# Reading an Interface Through Substitutions: A Minibinder for Nucleoside 2-Deoxyribosyltransferase

## The starting design

The target is nucleoside 2-deoxyribosyltransferase from Mycoplasmatota, an enzyme that moves deoxyribose between nucleobases. Structures and outcomes here are computed, not measured: every verdict on binding is a prediction drawn from a modelled interface.

Target sequence: MKIYLANALFSEAEYLYNEILIDDITTSGHEVYAPQRNLSINDKTKSANSKEIYQGDKFHLDQSDAIVAVLDGITIDPGVSAEIGYMAALGKKIYGLYTDSRESSKTIIDSKKELLEKPLENQFAYVNLFVVGAIKENGKIFLSRTKLVDFLKQQK

Starting binder sequence: SAFDQLLDIISSRAGVSKEEILYKKQNNQQFYRLFRALEDDIEEKGLTKKVEKYIDRFIEIFFR

Predicted structure:
């Protein structure tokens, strides 16, 4: 498959995690597009252009068979949410990854895990239910990176 | 274990105590997520050149 990797890209730590995911998807036998590797968008010598970023990412969403979307954070990143909605409208496969498990916020994280796994959901659990519904209707949510990778090895 | 290997590598290369590493792992979600990913990679792939490169980058990010 051709896979679009959707993840927040605001820190060096997120950049590194995305690099690891790119390797996982590639070694699973799939082609991957990741916005962070697009030099025309991420050129440090140029200002960001919102239309160019949109058109570049949209082109790759259109060319992709599936999206792998990282759901980590207090809320799902707005850019990731928009890309999920776009792929849902195209009827393409959507694979969510949720790995948040900080010890200091364990109760909130356990509530999010329960919501993501169960068919009955509620609105006070820090995730947008439209986005979660779009993922569940068109794919699956994984709670570990290794389970996502094992699943992808079986796809094709 | 891959956990013990990773903990030893970080402690040695970053010059920090294992207690400090474990404290960061408990209190920083980005640290935790990457530590788990690297631990999993050591377990499944071993200490390949690529995995070692990721460990060095992880150390640069969190222990400058």
């Amino acid at each position: 498959m051709k896979i679009y990797l959707a993840n927040a890209l605001f820190s060096e730590a997120e950049y590194l995690y995305n690099e690891i995911l790119i390797d996982d998807i590639t070694t699973s036998g799939h082609e991957v597009y990741a916005p962070q590797r697009n030099l025309s968008i991420n050129d440090k010598t140029k200002s960001a252009n919102s239309k160019e970023i949109y058109q570049g990412d949209k082109f790759h969403l259109d060319q992709s068979d599936a999206i792998v979307a990282v759901l980590d954070g207090i809320t799902i990143d707005p850019g990731v949410s928009a890309e999920i909605g776009y792929m849902a409208a195209l009827g393409k496969k959507i694979y969510g990854l949720y790995t948040d498990s900080r010890e200091s916020s364990k109760t909130i994280i356990d509530s999010k895990k329960e919501l993501l796994e169960k068919p009955l959901e509620n609105q006070f659990a820090y995730v947008n239910l439209f986005v979660v519904g779009a993922i569940k209707e068109n794919g699956k949510i994984f709670l570990s990176r290794t389970k996502l990778v094992d699943f992808l090895k079986q796809q094709k | 274990s891959a956990f013990d290997q990773l903990l030893d590598i970080i402690s040695s290369r970053a010059g920090v105590s294992k207690e400090e590493i474990l404290y960061k792992k408990q209190n920083n979600q980005q640290f935790y997520r990457l530590f788990r990913a690297l631990e999993d990679d050591i377990e499944e792939k071993g200490l390949t050149k690529k995995v070692e490169k990721y460990i060095d980058r992880f150390i640069e990010i969190f222990f400058r």

This 64-residue minibinder laid its third and fourth helices against the target. Midway along helix 3, Leu34 packed against target Ala13, Leu16 and Tyr17, while Arg33 lay on Tyr17 and paired with target Asp72. Earlier in that helix, Gln29 and Tyr32 hydrogen-bonded to a target loop around Asp100 and Ser101. Further along, Asp41 and Lys45 formed salt bridges with target Arg145 and Asp24. On helix 4, Lys50 paired with target Asp23, Tyr54 covered Leu16 and Ile20, and Arg57 and Ile61 sat near Glu12 and Leu16.

Each variant below was built on the incumbent, the best design so far, and replaced it only if it was predicted to bind better.

## Arg33→Lys + Asp40→Glu + Glu44→Thr

All three positions lie on helix 3. Arg33 packed against target Tyr17 and bridged to Asp72, Asp40 rested on target Thr146, and Glu44 only grazed Thr146. Predicted affinity increased, so all three substitutions were carried into a new incumbent. Lys33 kept both of the old contacts, Glu40 formed a salt bridge with target Arg145, and Thr44 made no steady contact. The longer acid at 40 may have helped, but the trial did not separate the three changes.

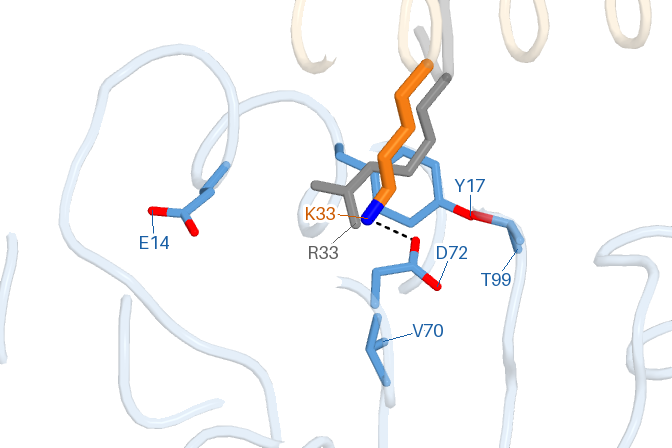
Arg33→Lys beside target Tyr17 and Asp72, with the old side chain in gray, the new one in orange and target residues in blue. The close-ups each come from a single predicted structure, whose polar contacts are dashed; the discussion ignores those that don't recur across predictions.

## Lys33→Glu + Lys50→Arg + Ile61→Leu

Lys33 held target Tyr17 and Asp72. On helix 4, Lys50 paired with target Asp23, and Ile61 packed against Glu12 and Leu16. The variant's predicted affinity decreased sharply, and the incumbent stayed. Glu33 now sat close to target Asp72 and Asp100, Arg50 preserved the Asp23 contacts, and Leu61 touched Glu12 and Ala13. Binder Arg64 also lost a salt bridge with target Glu12. Repulsion between like charges at 33 is a likely contributor.

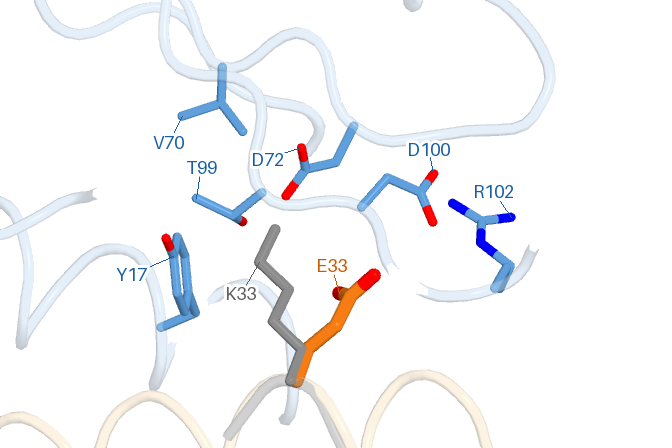
Lys33→Glu near target Tyr17, Asp72 and Asp100.

## Lys33→Asn + Arg36→Asn + Arg64→His

Lys33 again started on target Tyr17 and Asp72. Arg36, also on helix 3, brushed target Thr99 and Ser101, while Arg64, in the closing loop, bridged to target Glu12. A decrease in predicted affinity followed, and the incumbent was kept. Asn33 hydrogen-bonded to target Asp100 but gave up Tyr17 and Asp72, Asn36 stayed marginal, and His64 found no steady partner. Losing positive charge opposite target acids probably cost something.

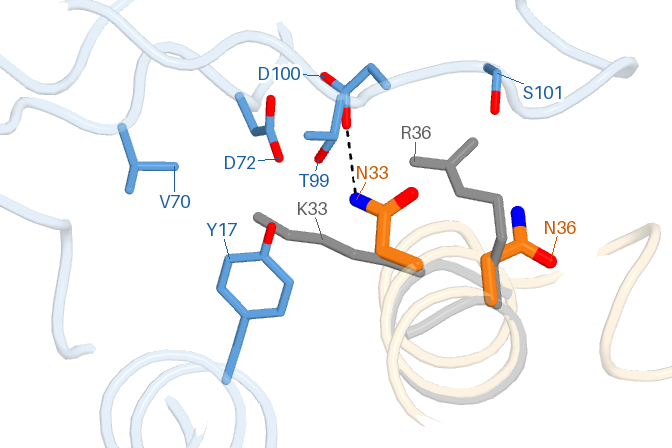
Lys33→Asn and Arg36→Asn near target Tyr17, Asp72, Asp100 and Ser101.

## Lys33→Thr + Leu34→Phe + Ile61→Leu

Here the charged contact of Lys33 was changed together with two hydrophobic ones: Leu34, set among target Ala13, Leu16 and Tyr17, and Ile61, on Glu12 and Leu16. Predicted affinity fell by a large margin, leaving the incumbent in place. The model did not place this variant reliably, so its new contacts cannot be read. The bulk of Phe34 and the missing charge at 33 are both plausible causes.

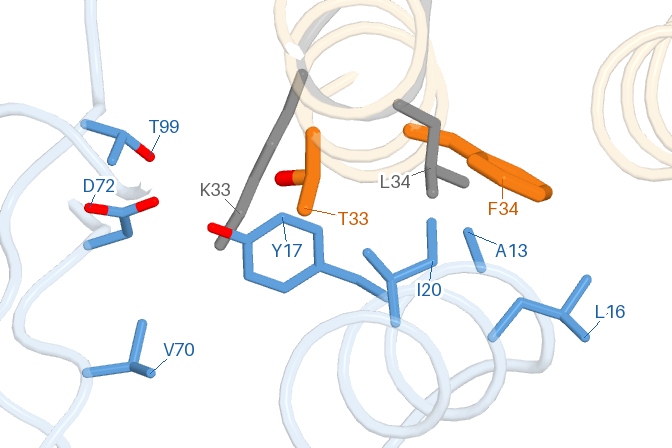
Lys33→Thr and Leu34→Phe around target Ala13, Leu16, Tyr17 and Asp72.

## Leu34→Trp + Ala37→Glu + Tyr54→Ile

Leu34 filled the space by target Ala13, Leu16 and Tyr17. Ala37, one turn along helix 3, lay on Tyr17 while its backbone hydrogen-bonded to target Arg145. Tyr54 covered Leu16 and Ile20. For this variant too, predicted affinity dropped steeply, and the incumbent survived. No trustworthy placement emerged, so the contacts explain nothing directly; a much larger residue at 34 may simply not have fitted.

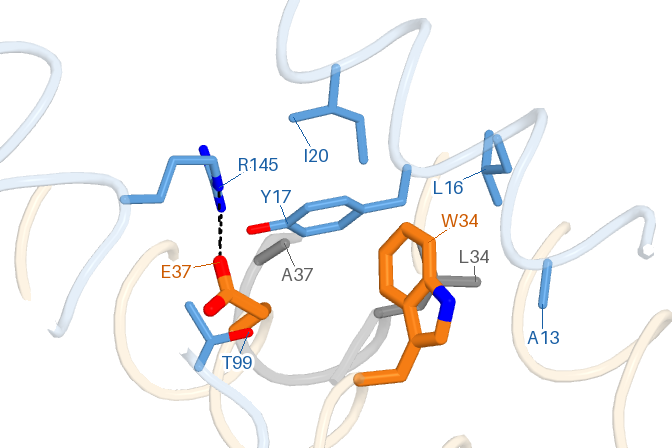
Leu34→Trp and Ala37→Glu near target Ala13, Leu16, Tyr17 and Arg145.

## Tyr32→Trp + Lys45→Phe + Phe62→His

Tyr32 packed against target Ser101 and hydrogen-bonded to it. Lys45 bridged to target Asp24, though it also sat near the like-charged Arg145, and Phe62 just met Ala13. The prediction was a decrease in affinity, so nothing was carried forward. Trp32 spread over Asp100, Ser101 and Arg102, Phe45 lost its steady contacts, and His62 remained peripheral. Removing the charge at 45 is one reasonable explanation.

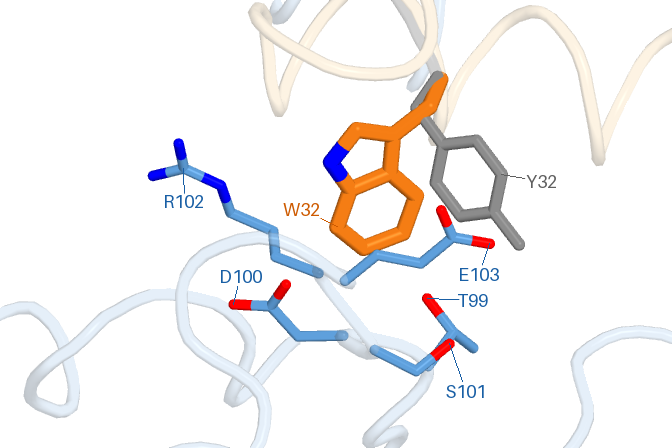
Tyr32→Trp against target Asp100, Ser101 and Arg102.

## Gln26→Leu + Arg36→His + Ile61→Leu

Gln26, on helix 2, and Arg36 had only marginal contacts, with target Ser104 and with Thr99 and Ser101 respectively. Ile61 packed against Glu12 and Leu16. Predicted affinity decreased, and the incumbent remained. Leu26 and His36 touched nothing steadily, Leu61 exchanged Leu16 for Ala13, and Arg64 lost its bridge to target Glu12. That lost charge pair may have contributed, but the evidence is thin.

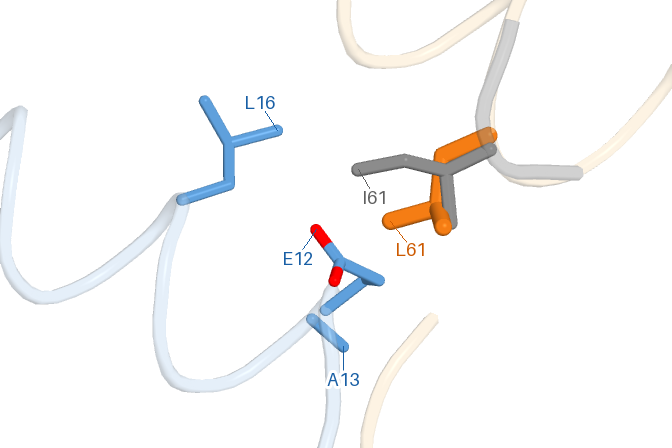
Ile61→Leu near target Glu12, Ala13 and Leu16.

## Gln30→Asp + Lys33→Glu + Arg57→Phe

Gln30, on helix 3, hydrogen-bonded to target Ser11 and packed against Ala13. Lys33 held Tyr17 and Asp72, while Arg57, on helix 4, lay along Leu16. The result was a large decrease in predicted affinity, and the incumbent stood. Asp30 kept only Ala13, and Phe57 reached Tyr15 as well as Leu16. Glu33 again faced target Asp72 and Asp100, where like-charge repulsion probably hurt.

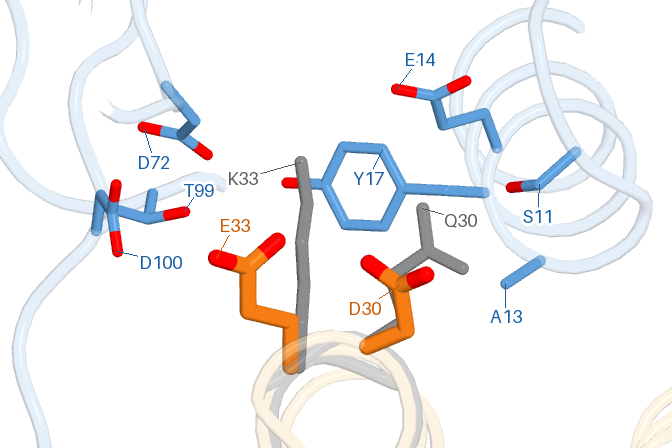
Gln30→Asp and Lys33→Glu near target Ser11, Ala13, Asp72 and Asp100.

## Gln29→His + Glu40→Trp + Lys50→Asn

In this incumbent Gln29 made slight contact with target Asp100 and Ser101, Glu40 bridged to Arg145, and Lys50 bridged to Asp23. The variant came out with decreased predicted affinity and was set aside. His29 gained hydrogen bonds to Asp100 and Arg102, but Trp40 merely skimmed Arg145 and Thr146, and Asn50 hardly met Asp23. Two salt bridges were gone, which likely outweighed the gain at 29.

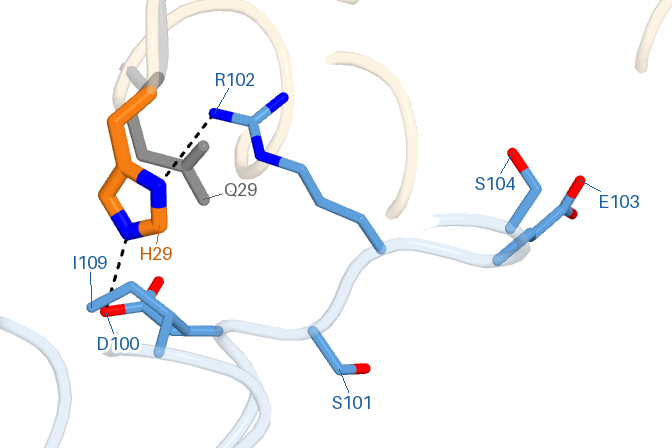
Gln29→His near target Asp100, Ser101 and Arg102.

## Gln30→Trp + Leu34→Ser + Tyr54→Val

Gln30 contacted target Ser11 and Ala13, Leu34 packed against Ala13, Leu16 and Tyr17, and Tyr54 covered Leu16 and Ile20. Predicted affinity decreased greatly, so the incumbent was unchanged. With no dependable modelled placement, individual contacts cannot be assigned. Small, polar Ser34 would be expected to fill a greasy site poorly, though the other two substitutions may share the blame.

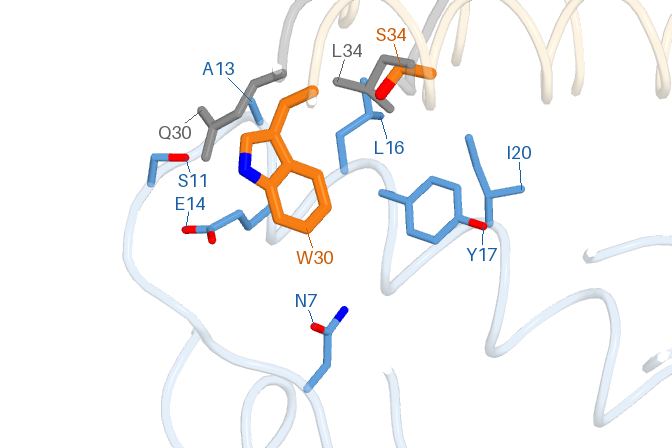
Gln30→Trp and Leu34→Ser around target Ser11, Ala13, Leu16 and Tyr17.

## Lys33→Arg + Arg36→Tyr + Glu40→Trp

Lys33 held target Tyr17 and Asp72, Arg36 brushed Thr99 and Ser101, and Glu40 bridged to Arg145. Again the predicted affinity decreased by a wide margin, and the incumbent held. Arg33 reproduced both contacts of Lys33, so position 33 offers no obvious fault. Tyr36 had no steady contact, and Trp40 packed against Thr146 without the Arg145 bridge. Losing that charge pair is a likelier factor.

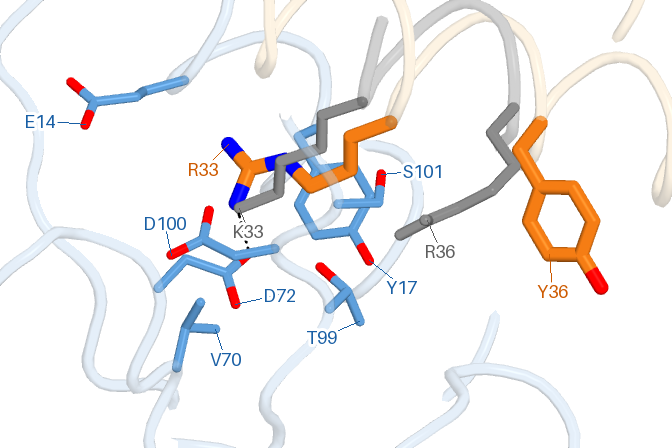
Lys33→Arg and Arg36→Tyr near target Tyr17, Asp72, Thr99 and Ser101.

## Lys33→Gln + Arg36→Leu + Ala37→Leu

Lys33 and Arg36 had the same contacts as before, and Ala37 lay on target Tyr17 with its backbone bonded to Arg145. A marked decrease in predicted affinity kept the incumbent in place. Gln33 hydrogen-bonded to Asp72 but left Tyr17, and Leu36 contacted nothing steadily. Leu37 kept the backbone bond and added Ile20 and Arg145 packing. An uncharged residue at 33 was probably a weaker partner for Asp72.

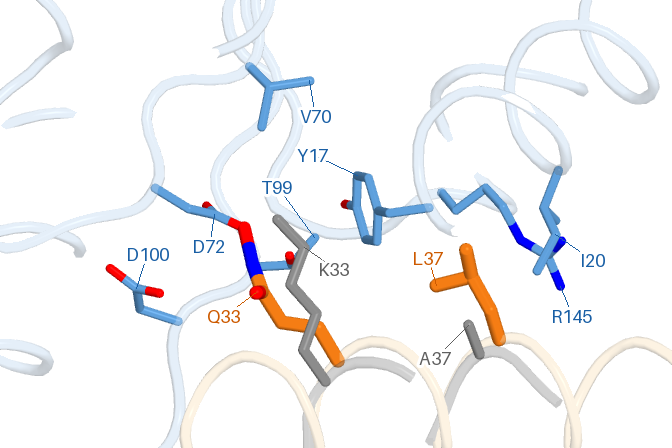
Lys33→Gln and Ala37→Leu near target Tyr17, Ile20, Asp72 and Arg145.

## Tyr32→Thr + Lys33→His + Ala37→Tyr

Tyr32 sat on target Ser101 with a hydrogen bond, Lys33 held Tyr17 and Asp72, and Ala37 touched Tyr17. This variant also showed decreased predicted affinity and was not adopted. Thr32 made only light contact with the loop. His33 packed against Tyr17 and Asp72 and hydrogen-bonded to Asp72 and Thr99, while Tyr37 reached Tyr17, Ile20, Leu21, Thr99 and Arg145. The contacts do not explain the decline; gaining more of them was evidently not enough.

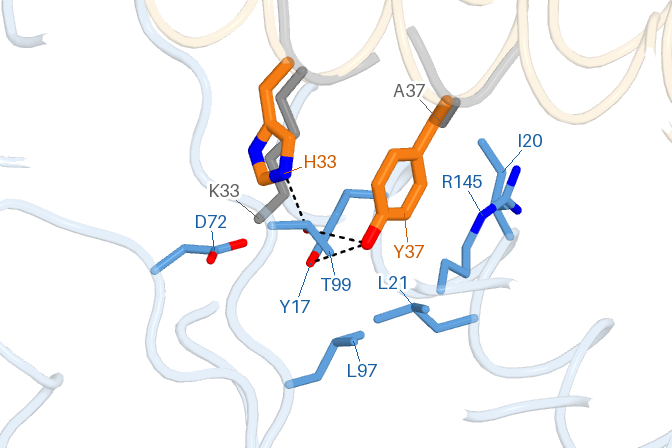
Lys33→His and Ala37→Tyr near target Tyr17, Ile20, Asp72, Thr99 and Arg145.

## Tyr32→Phe + Arg36→Lys + Arg57→Met

Tyr32 packed against and hydrogen-bonded to target Ser101, Arg36 skirted Thr99 and Ser101, and Arg57 lay along Leu16. Predicted affinity increased, and these three substitutions joined the earlier three in a new incumbent. Phe32 packed against Ser101 and Glu103, Lys36 had no steady contact, and Met57 stayed on Leu16. Elsewhere, Lys45 added a bridge to target Asp23, while Arg64 lost its bridge to Glu12. Nonpolar Met plausibly suits Leu16, but the credit cannot be divided.

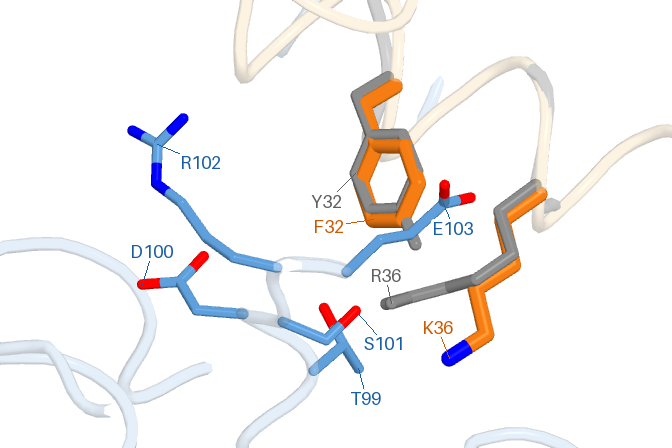
Tyr32→Phe and Arg36→Lys near target Ser101, Arg102 and Glu103.

## Lys36→Arg + Glu40→Leu + Ile61→Leu

In the new incumbent Lys36 had no steady contact, Glu40 bridged to target Arg145 and packed against Thr146, and Ile61 lay on Glu12 and Leu16. Predicted affinity decreased, and the incumbent was retained. Arg36 gained a hydrogen bond to Ser101, Leu40 packed against Arg145 without a salt bridge, and Leu61 shifted from Leu16 to Ala13. The missing charge pair at 40 is the plainest candidate.

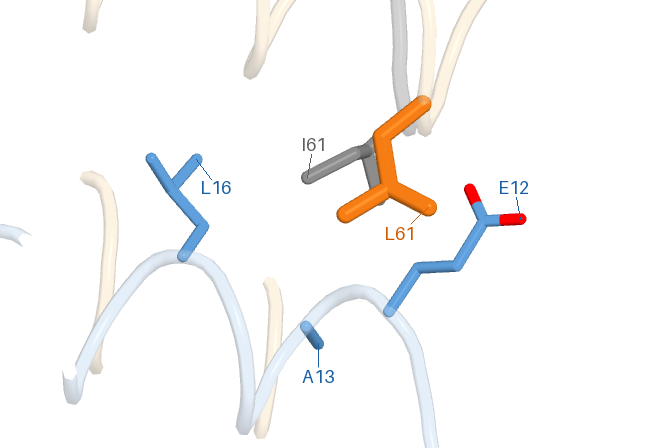
Ile61→Leu near target Glu12, Ala13 and Leu16.

## Asn28→Asp + Val51→Thr + Tyr54→Leu

Asn28, in a loop, and Val51, on helix 4, had no steady target contacts. Tyr54 packed against target Leu16, Glu19 and Ile20, and its side chain hydrogen-bonded to the backbone of Glu19. The computed outcome was a decrease in affinity, so the incumbent stayed. Asp28 and Thr51 remained without contacts, whereas Leu54 kept only Ile20. Loss of Tyr54's ring and polar group is the likeliest cause.

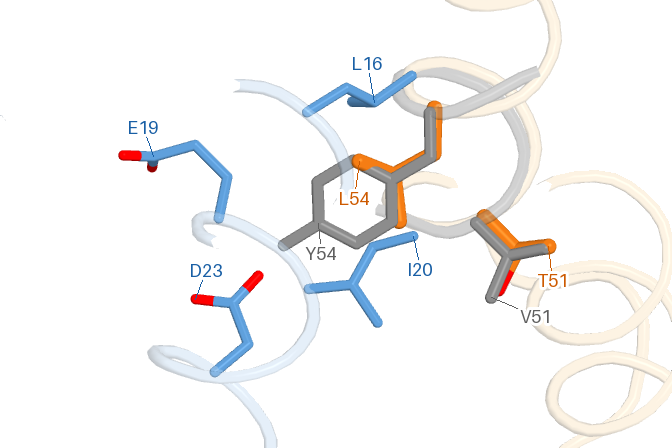
Tyr54→Leu and Val51→Thr near target Leu16, Glu19 and Ile20.

## Gln29→Arg + Glu52→Gln + Tyr54→Leu

Gln29 hydrogen-bonded to target Asp100, Glu52 touched nothing steadily, and Tyr54 held Leu16, Glu19 and Ile20. Predicted affinity decreased once more, without displacing the incumbent. Arg29 made a salt bridge with Asp100 but also crowded the like-charged Arg102; Gln52 stayed idle, and Leu54 again retained only Ile20. The reduced contact at 54 probably mattered more than the new bridge.

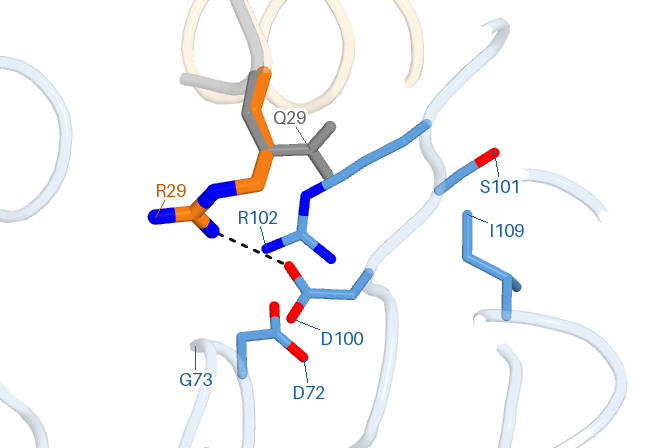
Gln29→Arg near target Asp100, Ser101 and Arg102.

## Lys24→Leu + Gln29→Arg + Tyr54→Leu

Lys24, on helix 2, had no steady target contact, while Gln29 and Tyr54 began with the contacts just described. The variant was predicted to bind with decreased affinity, and the incumbent was kept. Leu24 remained uninvolved, Arg29 bridged to Asp100, this time without a noted clash with Arg102, and Leu54 kept Ile20 alone. Weaker contact at 54 is again the simplest inference.

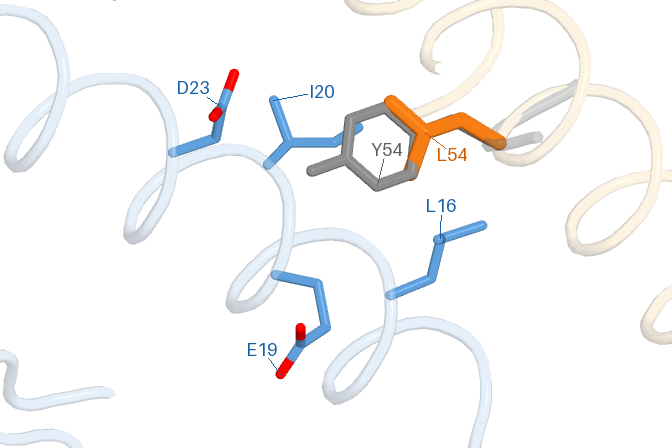
Tyr54→Leu near target Leu16, Glu19 and Ile20.

## The best design

The overall best was the variant carrying Arg33→Lys, Asp40→Glu, Glu44→Thr, Tyr32→Phe, Arg36→Lys and Arg57→Met, with higher predicted affinity than the starting design.

Final binder sequence: SAFDQLLDIISSRAGVSKEEILYKKQNNQQFFKLFKALEEDIETKGLTKKVEKYIDMFIEIFFR

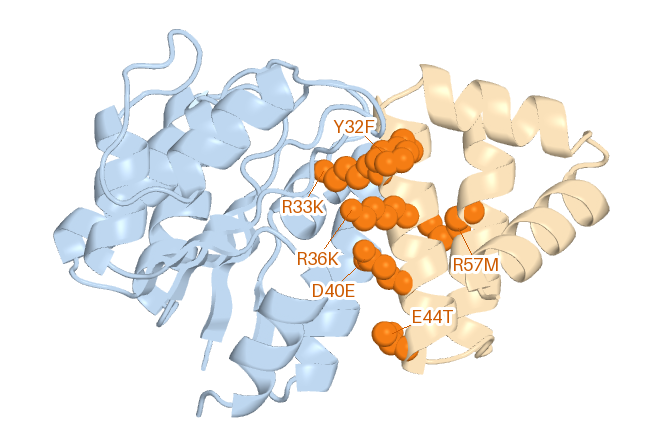
The whole final complex, with the target in pale blue, the binder in pale orange and the side chains that differ from the start as orange spheres.

## What this target wants from a binder

The predictions favor a greasy centre ringed by matched charges. At 34, Leu fits among target Ala13, Leu16 and Tyr17; Phe, Trp and Ser all appeared in variants that fell far behind, though never alone. Position 33 favors a long, positively charged side chain that can lie on Tyr17 and meet Asp72. Glu is the choice to avoid there, and neutral replacements also did poorly in combination.

At 40, Glu suits target Arg145, and neither Trp nor Leu kept that salt bridge. Lys at 45 and 50 answers target Asp23 and Asp24, although Arg50 preserved its contacts too. Tyr54 deserves protection: Ile, Val and Leu all accompanied losses, with Leu doing so beside three different sets of partners.

Elsewhere the lessons are softer. Phe at 32 and Met at 57 came with an improvement, but as a group. Small Ala at 37 and Ile at 61 are the safer choices, since no replacement tried at either came with a gain. At 29, stronger polar contacts with Asp100 did not rescue any variant. More contacts, then, need not mean better predicted binding: the model favors keeping the central packing and charge pairs intact before decorating the edge.